Engineer: How does a small helical binder grip a surface where greasy and aromatic side chains lie among charges of both signs? That is the problem at this mostly helical site on an alkylhydroperoxidase from Roseovarius sp. TE539.

The target sequence is: MVDDERETRCPLTVDVDHLLAEMRTVYPAGLPNLFRTLKGNPAVLSAFLALDSELEAHGRLSPAERLLVGLITAEHVECGYCQAALSKEAVEAGTPEPIVEALLDRGLPNDDRARTLAQAARRILELHGRLPSSEIAHLERRGLDEASLLEIIAVVGEFTIATYANHLKRTRLDPEYRSTPAARPPQP

The starting minibinder, of 66 residues, is: MREMSDEDFDRAARFLASLSPEDFAELRRSFGRHAPMVLYLRNPGKSWDEIEAMVRADIRAARAAR

Folding the sequences together gives this model.
């Protein structure tokens, strides 16, 4: 049988279990513990999932960019769960580990786009959205227009829900997030 | 609004895993990866079989429109 996914691998056949393993990055253990926390109020779970899906389908930021904004939010709130989960997801989405590590260390990544996203998200969080006009203009010159800034605010909101809910319910870290190559979960 | 059990989350995950890479990419691009769970939560009168059929039909329509 010709393996239509054969590019850099052994010429042996690719089976269904391999394909399923690649797709498990969405829900690696079936139900992420965050969702167990949120399902205590189904309207909250529904709103969280709908917000995430809307930004994924129609947002201006790439999936990797939204993950970085989420990671910055998680670092700001000091949520170990979200830091671990979003670090793993960011690396799986193609973000180089040094960028993830720089963000977790509250530093500036060696990548112009990631640095601009970090600048925007951190200032939005610090100033509660009250960015001076000069900072808005600066971010626009760096490729983050007002529509993108609104989306960054939406991602900050999404992960404020997640991080606050995890703190409230003391959500335990899923086993599959403990092997995050970029960082270990921080202590609460 | 409908509740989700652990079995419901496992069912949603298996449904997503059952999609071809092309269909999964289309789901994410057109509806977002959590759309099946959102539909399930909002439609207490529909079985998972019905939700899955709706999502597959939506994916087919979105792919045909490209």
């Amino acid at each position: 049988m010709v393996d239509d996914e054969r590019e850099t691998r052994c010429p042996l056949t690719v089976d269904v279990d391999h394909l399923l393993a690649e797709m498990r990055t969405v829900y690696p253990a079936g139900l992420p513990n965050l969702f167990r926390t949120l399902k205590g109020n189904p309207a909250v779970l529904s709103a969280f999932l709908a917000l995430d899906s809307e930004l994924e389908a129609h947002g201006r930021l790439s999936p990797a960019e939204r993950l970085l904004v989420g990671l910055i939010t998680a670092e700001h709130v000091e949520c170990g769960y979200c830091q671990a989960a979003l670090s793993k997801e960011a690396v799986e989405a193609g973000t180089p580990e040094p960028i993830v590590e720089a963000l977790l260390d509250r530093g500036l990544p060696n990548d112009d786009r990631a640095r601009t996203l970090a600048q925007a998200a951190r200032r939005i969080l610090e100033l509660h959205g009250r960015l001076p006009s000069s900072e808005i203009a600066h971010l626009e010159r760096r490729g983050l227009d007002e529509a993108s800034l609104l989306e960054i605010i939406a991602v900050v909101g999404e992960f404020t829900i997640a991080t606050y809910a995890n703190h409230l319910k003391r959500t335990r870290l899923d086993p599959e997030y403990r092997s995050t190559p970029a960082a270990r979960p921080p202590q609460p | 609004m409908r509740e989700m059990s652990d079995e419901d989350f496992d069912r949603a995950a298996r449904f997503l895993a059952s999609l071809s890479p092309e269909d999964f990419a289309e789901l994410r691009r057109s509806f977002g990866r959590h759309a099946p769970m959102v539909l399930y939560l909002r439609n207490p009168g529909k079985s998972w079989d019905e939700i899955e059929a709706m999502v597959r039909a939506d994916i087919r329509a979105a792919r045909a429109a490209r």

Analyst: It has to cover the nonpolar surface without stranding charged groups. All the structures and outcomes here are computed predictions, and real binding may differ.

Engineer: Take A17I+L19P+G32T first. Binder A17 and L19 graze target M23, while G32, in a loop, lies lightly against target S53, E56 and A57.

Analyst: Predicted affinity falls steeply from the start, and no reliable pose emerges. Proline restricts the backbone and threonine lacks glycine's freedom, so distorted loops are plausible, but no single substitution can be blamed.

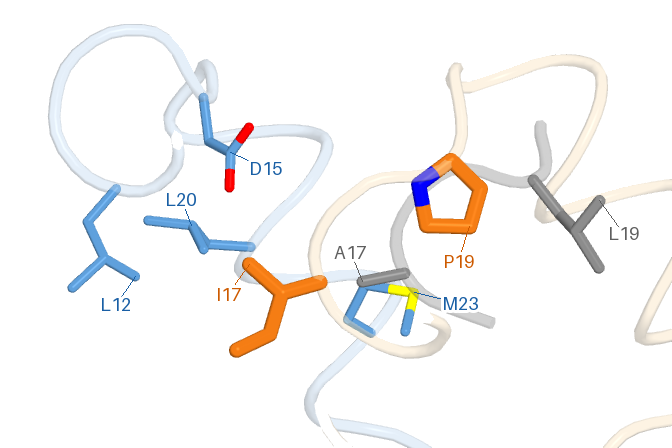
A17I and L19P near target L12, D15, L20 and M23, with old side chains gray, new ones orange and target residues blue. The close-ups each come from a single predicted structure, whose polar contacts are dashed; the discussion ignores those that don't recur across predictions.

Engineer: What about A35R? That alanine, in the binder's third helix, just brushes target S53.

Analyst: It is predicted to improve binding and becomes the running best. Arginine also only brushes S53, so the contacts leave the gain unexplained.

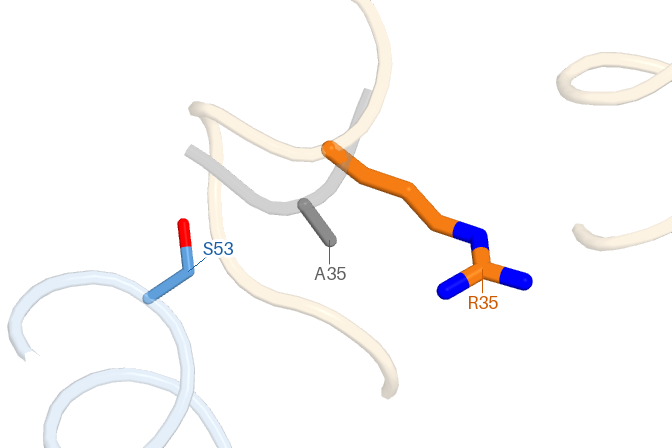
A35R beside target S53.

Engineer: Farther along that helix, R42 hydrogen-bonds to target S46. How does R42Y fare?

Analyst: It is a much poorer predicted binder. Tyrosine hardly reaches S46, and binder R33 stops packing against target E56. A rigid ring probably cannot place its donor where flexible arginine does.

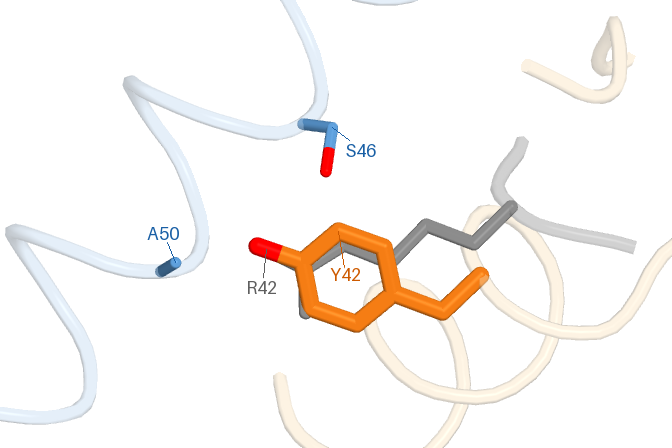
R42Y with target S46 and A50.

Engineer: And M37I? This third-helix methionine rests on target F35 and L49.

Analyst: That ranks far worse. Isoleucine keeps L49 but trades F35 for Y27, and binder H34 loses its backbone hydrogen bond to target S53. Though both side chains are hydrophobic, the patch seems to suit methionine's unbranched reach.

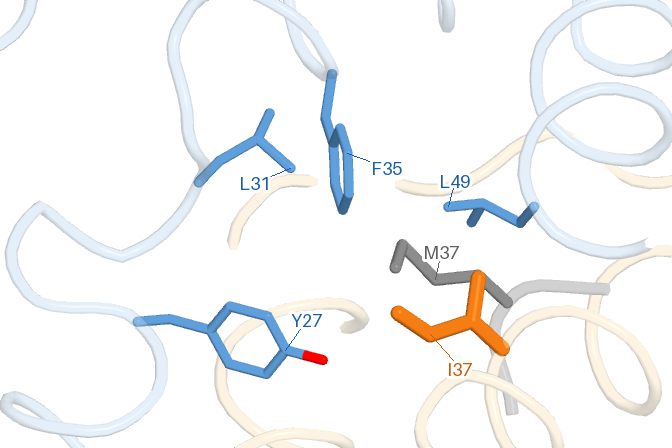
M37I among target Y27, L31, F35 and L49.

Engineer: Consider E3D+P21K+L41E. Binder E3, near the N terminus, lies on target P42; P21, in the second helix, has no stable partner; and L41, in the third, covers target L45 and S46.

Analyst: The combination is predicted to impair binding severely, with no dependable pose. Putting a carboxylate against target L45 is the likeliest cost, though the other substitutions may contribute.

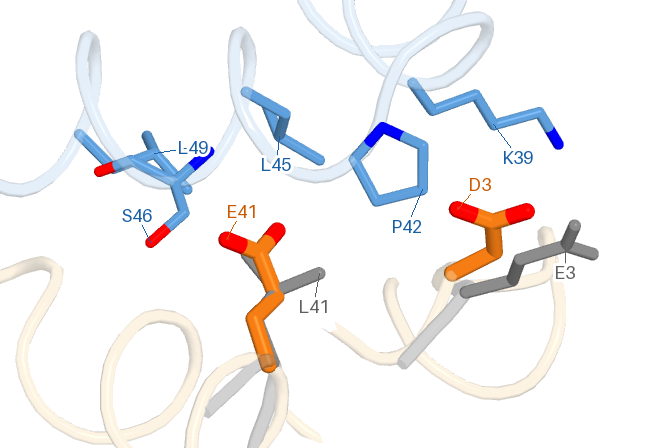
L41E and E3D, laid onto the earlier design's pose, near target K39, P42, L45, S46 and L49.

Engineer: What happens with F9L+R35Y? F9, in the binder's first helix, nestles against target L31, F35, K39 and L45, while R35 skims S53.

Analyst: Predicted affinity rises, making this the running best. L9 packs against target F35, R36 and K39, binder M4 picks up L45, and Y35 still only skims S53. A smaller leucine may let the helix settle differently, but either substitution could account for the gain.

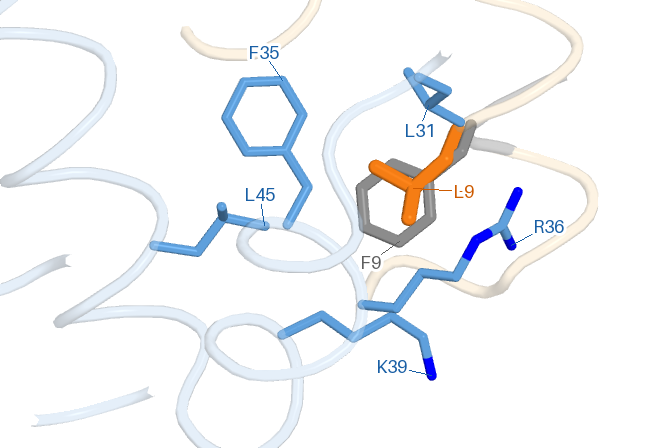
F9L among target L31, F35, R36, K39 and L45.

Engineer: Next is A17P+R33K. First-helix A17 now contacts target E22 and M23. Loop residue R33 lies on target Y27, hydrogen-bonds to the V26 backbone, makes a backbone hydrogen bond with E56 and pairs with E89.

Analyst: This is predicted to diminish binding greatly. K33 keeps the backbone bond and forms a salt bridge with E56 but loses its other partners, while P17 shifts to V26. Lysine lacks arginine's broad, multi-donor tip, and proline disrupts helices, so both are suspects.

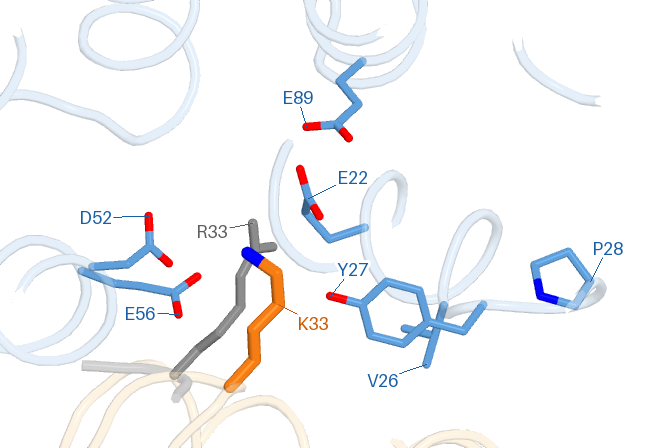
R33K with target E22, V26, Y27, P28, D52, E56 and E89.

Engineer: How about S5R+H34G+V38I? Binder S5, just before the first helix, grazes target K39. In the third helix, H34 hydrogen-bonds to target Y27 and D52, packs against them and F35 and L49, and makes that backbone bond to S53. V38 sits on target L49 and A50.

Analyst: The variant ranks far below the running best. G34 retains only the backbone bond, I38 keeps valine's partners, and R5 barely meets K39. Lost histidine contacts, extra bulk or like charges near K39 could each matter, and this variant cannot separate them.

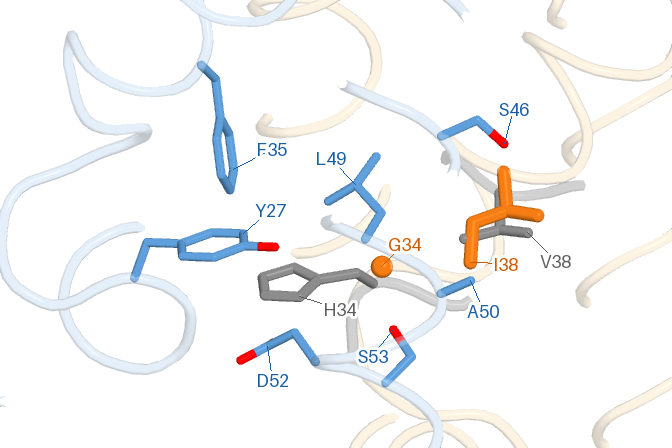
H34G and V38I with target Y27, F35, S46, L49, A50, D52 and S53.

Engineer: And R14T+R29Y+F31W? First-helix R14 leans on target L19. In the second helix, R29 grazes target A57, and F31 grazes S53 and A57.

Analyst: That is a poorer predicted binder. T14 has no consistent contact, and the new rings remain peripheral. Binder L16 also loses target V26, so the added aromatic surface apparently fails to offset altered packing along the first helix.

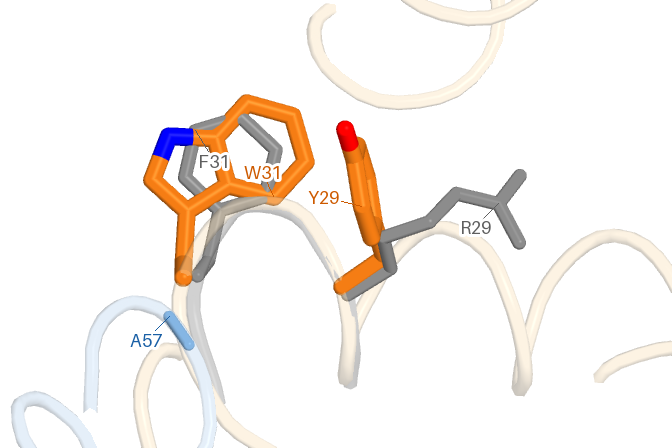
R29Y and F31W near target A57, with the old binder laid onto the new pose.

Engineer: What does G32R do alone, at the loop glycine skirting target S53, E56 and A57?

Analyst: Predicted affinity drops sharply, and the pose becomes uncertain. As with the variant containing threonine there, the loop may need glycine's backbone angles or lack room for a side chain.

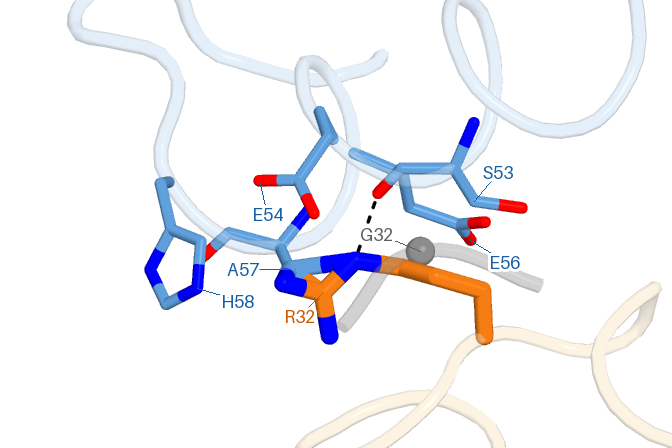
G32R beside target S53, E54, E56, A57 and H58.

Engineer: And V38I alone, where valine meets target L49 and A50?

Analyst: It ranks much worse. Isoleucine has the same partners, but binder A13, L16 and A17 lose target Y27, V26 and E22, respectively. In this background, the extra carbon may shift how the whole binder sits.

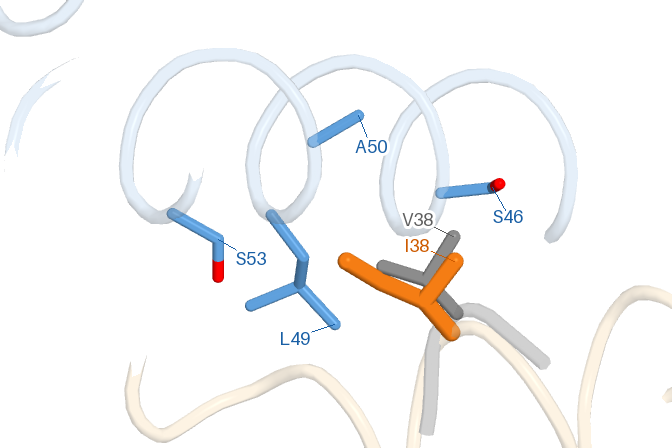
V38I with target S46, L49, A50 and S53.

Engineer: Take D6F+L16E, both in the first helix. D6 forms salt bridges with target R36 and K39, and L16 covers target V26 and Y27.

Analyst: The pair is predicted to impair binding heavily, leaving no trustworthy pose. Each looks mismatched: phenylalanine offers the basic residues no countercharge, and glutamate brings charge to a nonpolar contact.

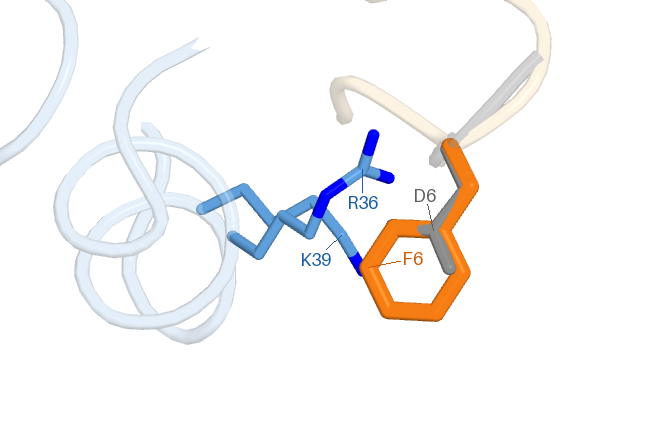
D6F, laid onto the earlier design's pose, beside target R36 and K39.

Engineer: What of M1L+A13E? The binder's terminal methionine rests on target P42 and S46, and first-helix A13 on Y27.

Analyst: It is a far poorer predicted binder. L1 keeps P42 and swaps S46 for A43, while E13 moves to target L31. Holding an acid against leucine may be costly, though its effect is not isolated.

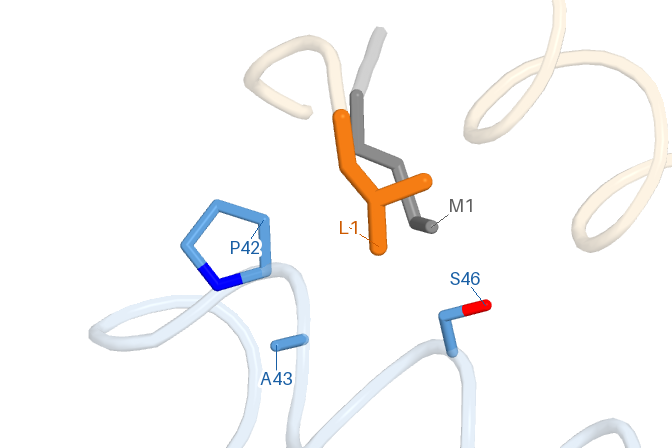
M1L near target P42, A43 and S46.

Engineer: Now D10R+H34G+V38I. First-helix D10 pairs with target R36. H34 has its network around target Y27, F35, L49, D52 and S53, and V38 sits on L49 and A50.

Analyst: This is predicted to boost binding greatly and becomes the running best. R10 packs against target L19 and E22 and forms a salt bridge with E22. Binder R14 also pairs with E22, L9 gains M23, and D6 gains L19. G34 again keeps only its backbone bond, and I38 its usual partners.

H34G+V38I ranks far worse alongside S5R, which points to D10R as an important difference. It may anchor the first helix in a position that accommodates the other substitutions, but no variant has D10R alone.

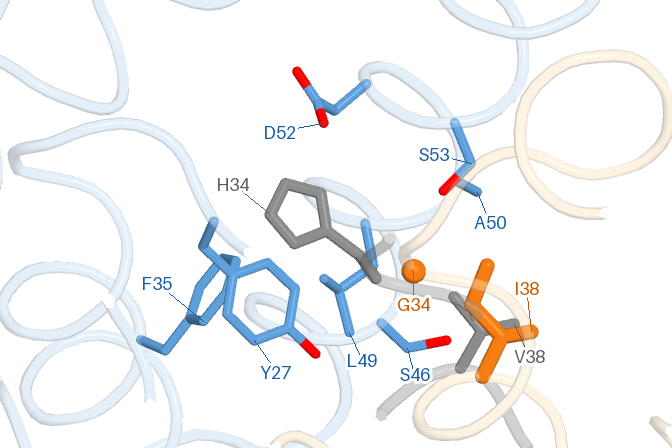
H34G and V38I against target Y27, F35, S46, L49, A50, D52 and S53.

Engineer: How does L9V+R28E compare? L9 now contacts target M23, F35, R36 and K39, and second-helix R28 packs and pairs with target E56.

Analyst: Predicted affinity falls a long way, with no convincing pose. Valine may be too short for that patch, and glutamate would repel E56; either could be responsible.

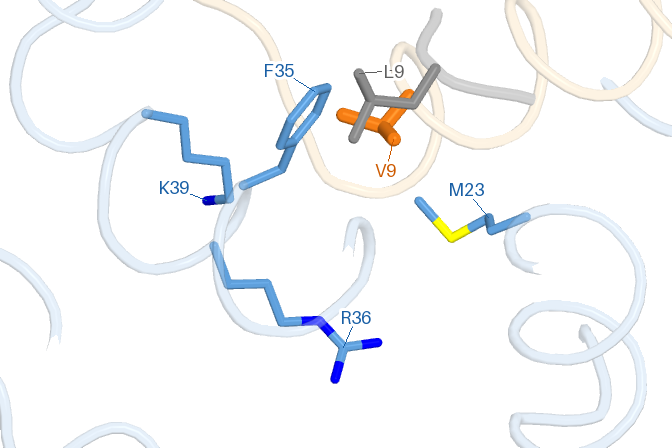
L9V among target M23, F35, R36 and K39.

Engineer: Which design is best overall?

Analyst: The one carrying F9L+D10R+H34G+A35Y+V38I relative to the start. It is a far better predicted binder, with a confidently modelled interface.

Its sequence is: MREMSDEDLRRAARFLASLSPEDFAELRRSFGRGYPMILYLRNPGKSWDEIEAMVRADIRAARAAR

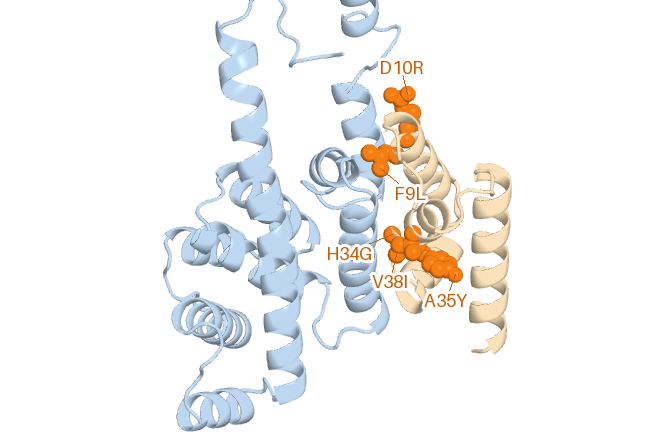
The whole final complex, with the target pale blue, the binder pale orange and side chains that differ from the start as orange spheres.

Engineer: So what does this target want from a binder?

Analyst: The predictions favor a fitted hydrophobic center. That means leucine at binder position 9 against target M23 and F35, leucine at 16 on V26 and Y27, unbranched methionine at 37 on Y27, F35 and L49, and leucine at 41 on L45.

Around it they favor complementary charges: binder D6 toward target R36 and K39, R10 and R14 toward E22, and R28 and R33 toward E56. Binder G32 is best kept, as is R42, although its bond to S46 is absent from the final model. G34 with I38 is favored only in the company of R10.

The predictions argue against a side chain at binder position 32, isoleucine at 37, tyrosine at 42 and V38I by itself. More tentatively, since these come with other substitutions, they discourage acids at 13, 16, 28 and 41 and prolines at 17 and 19.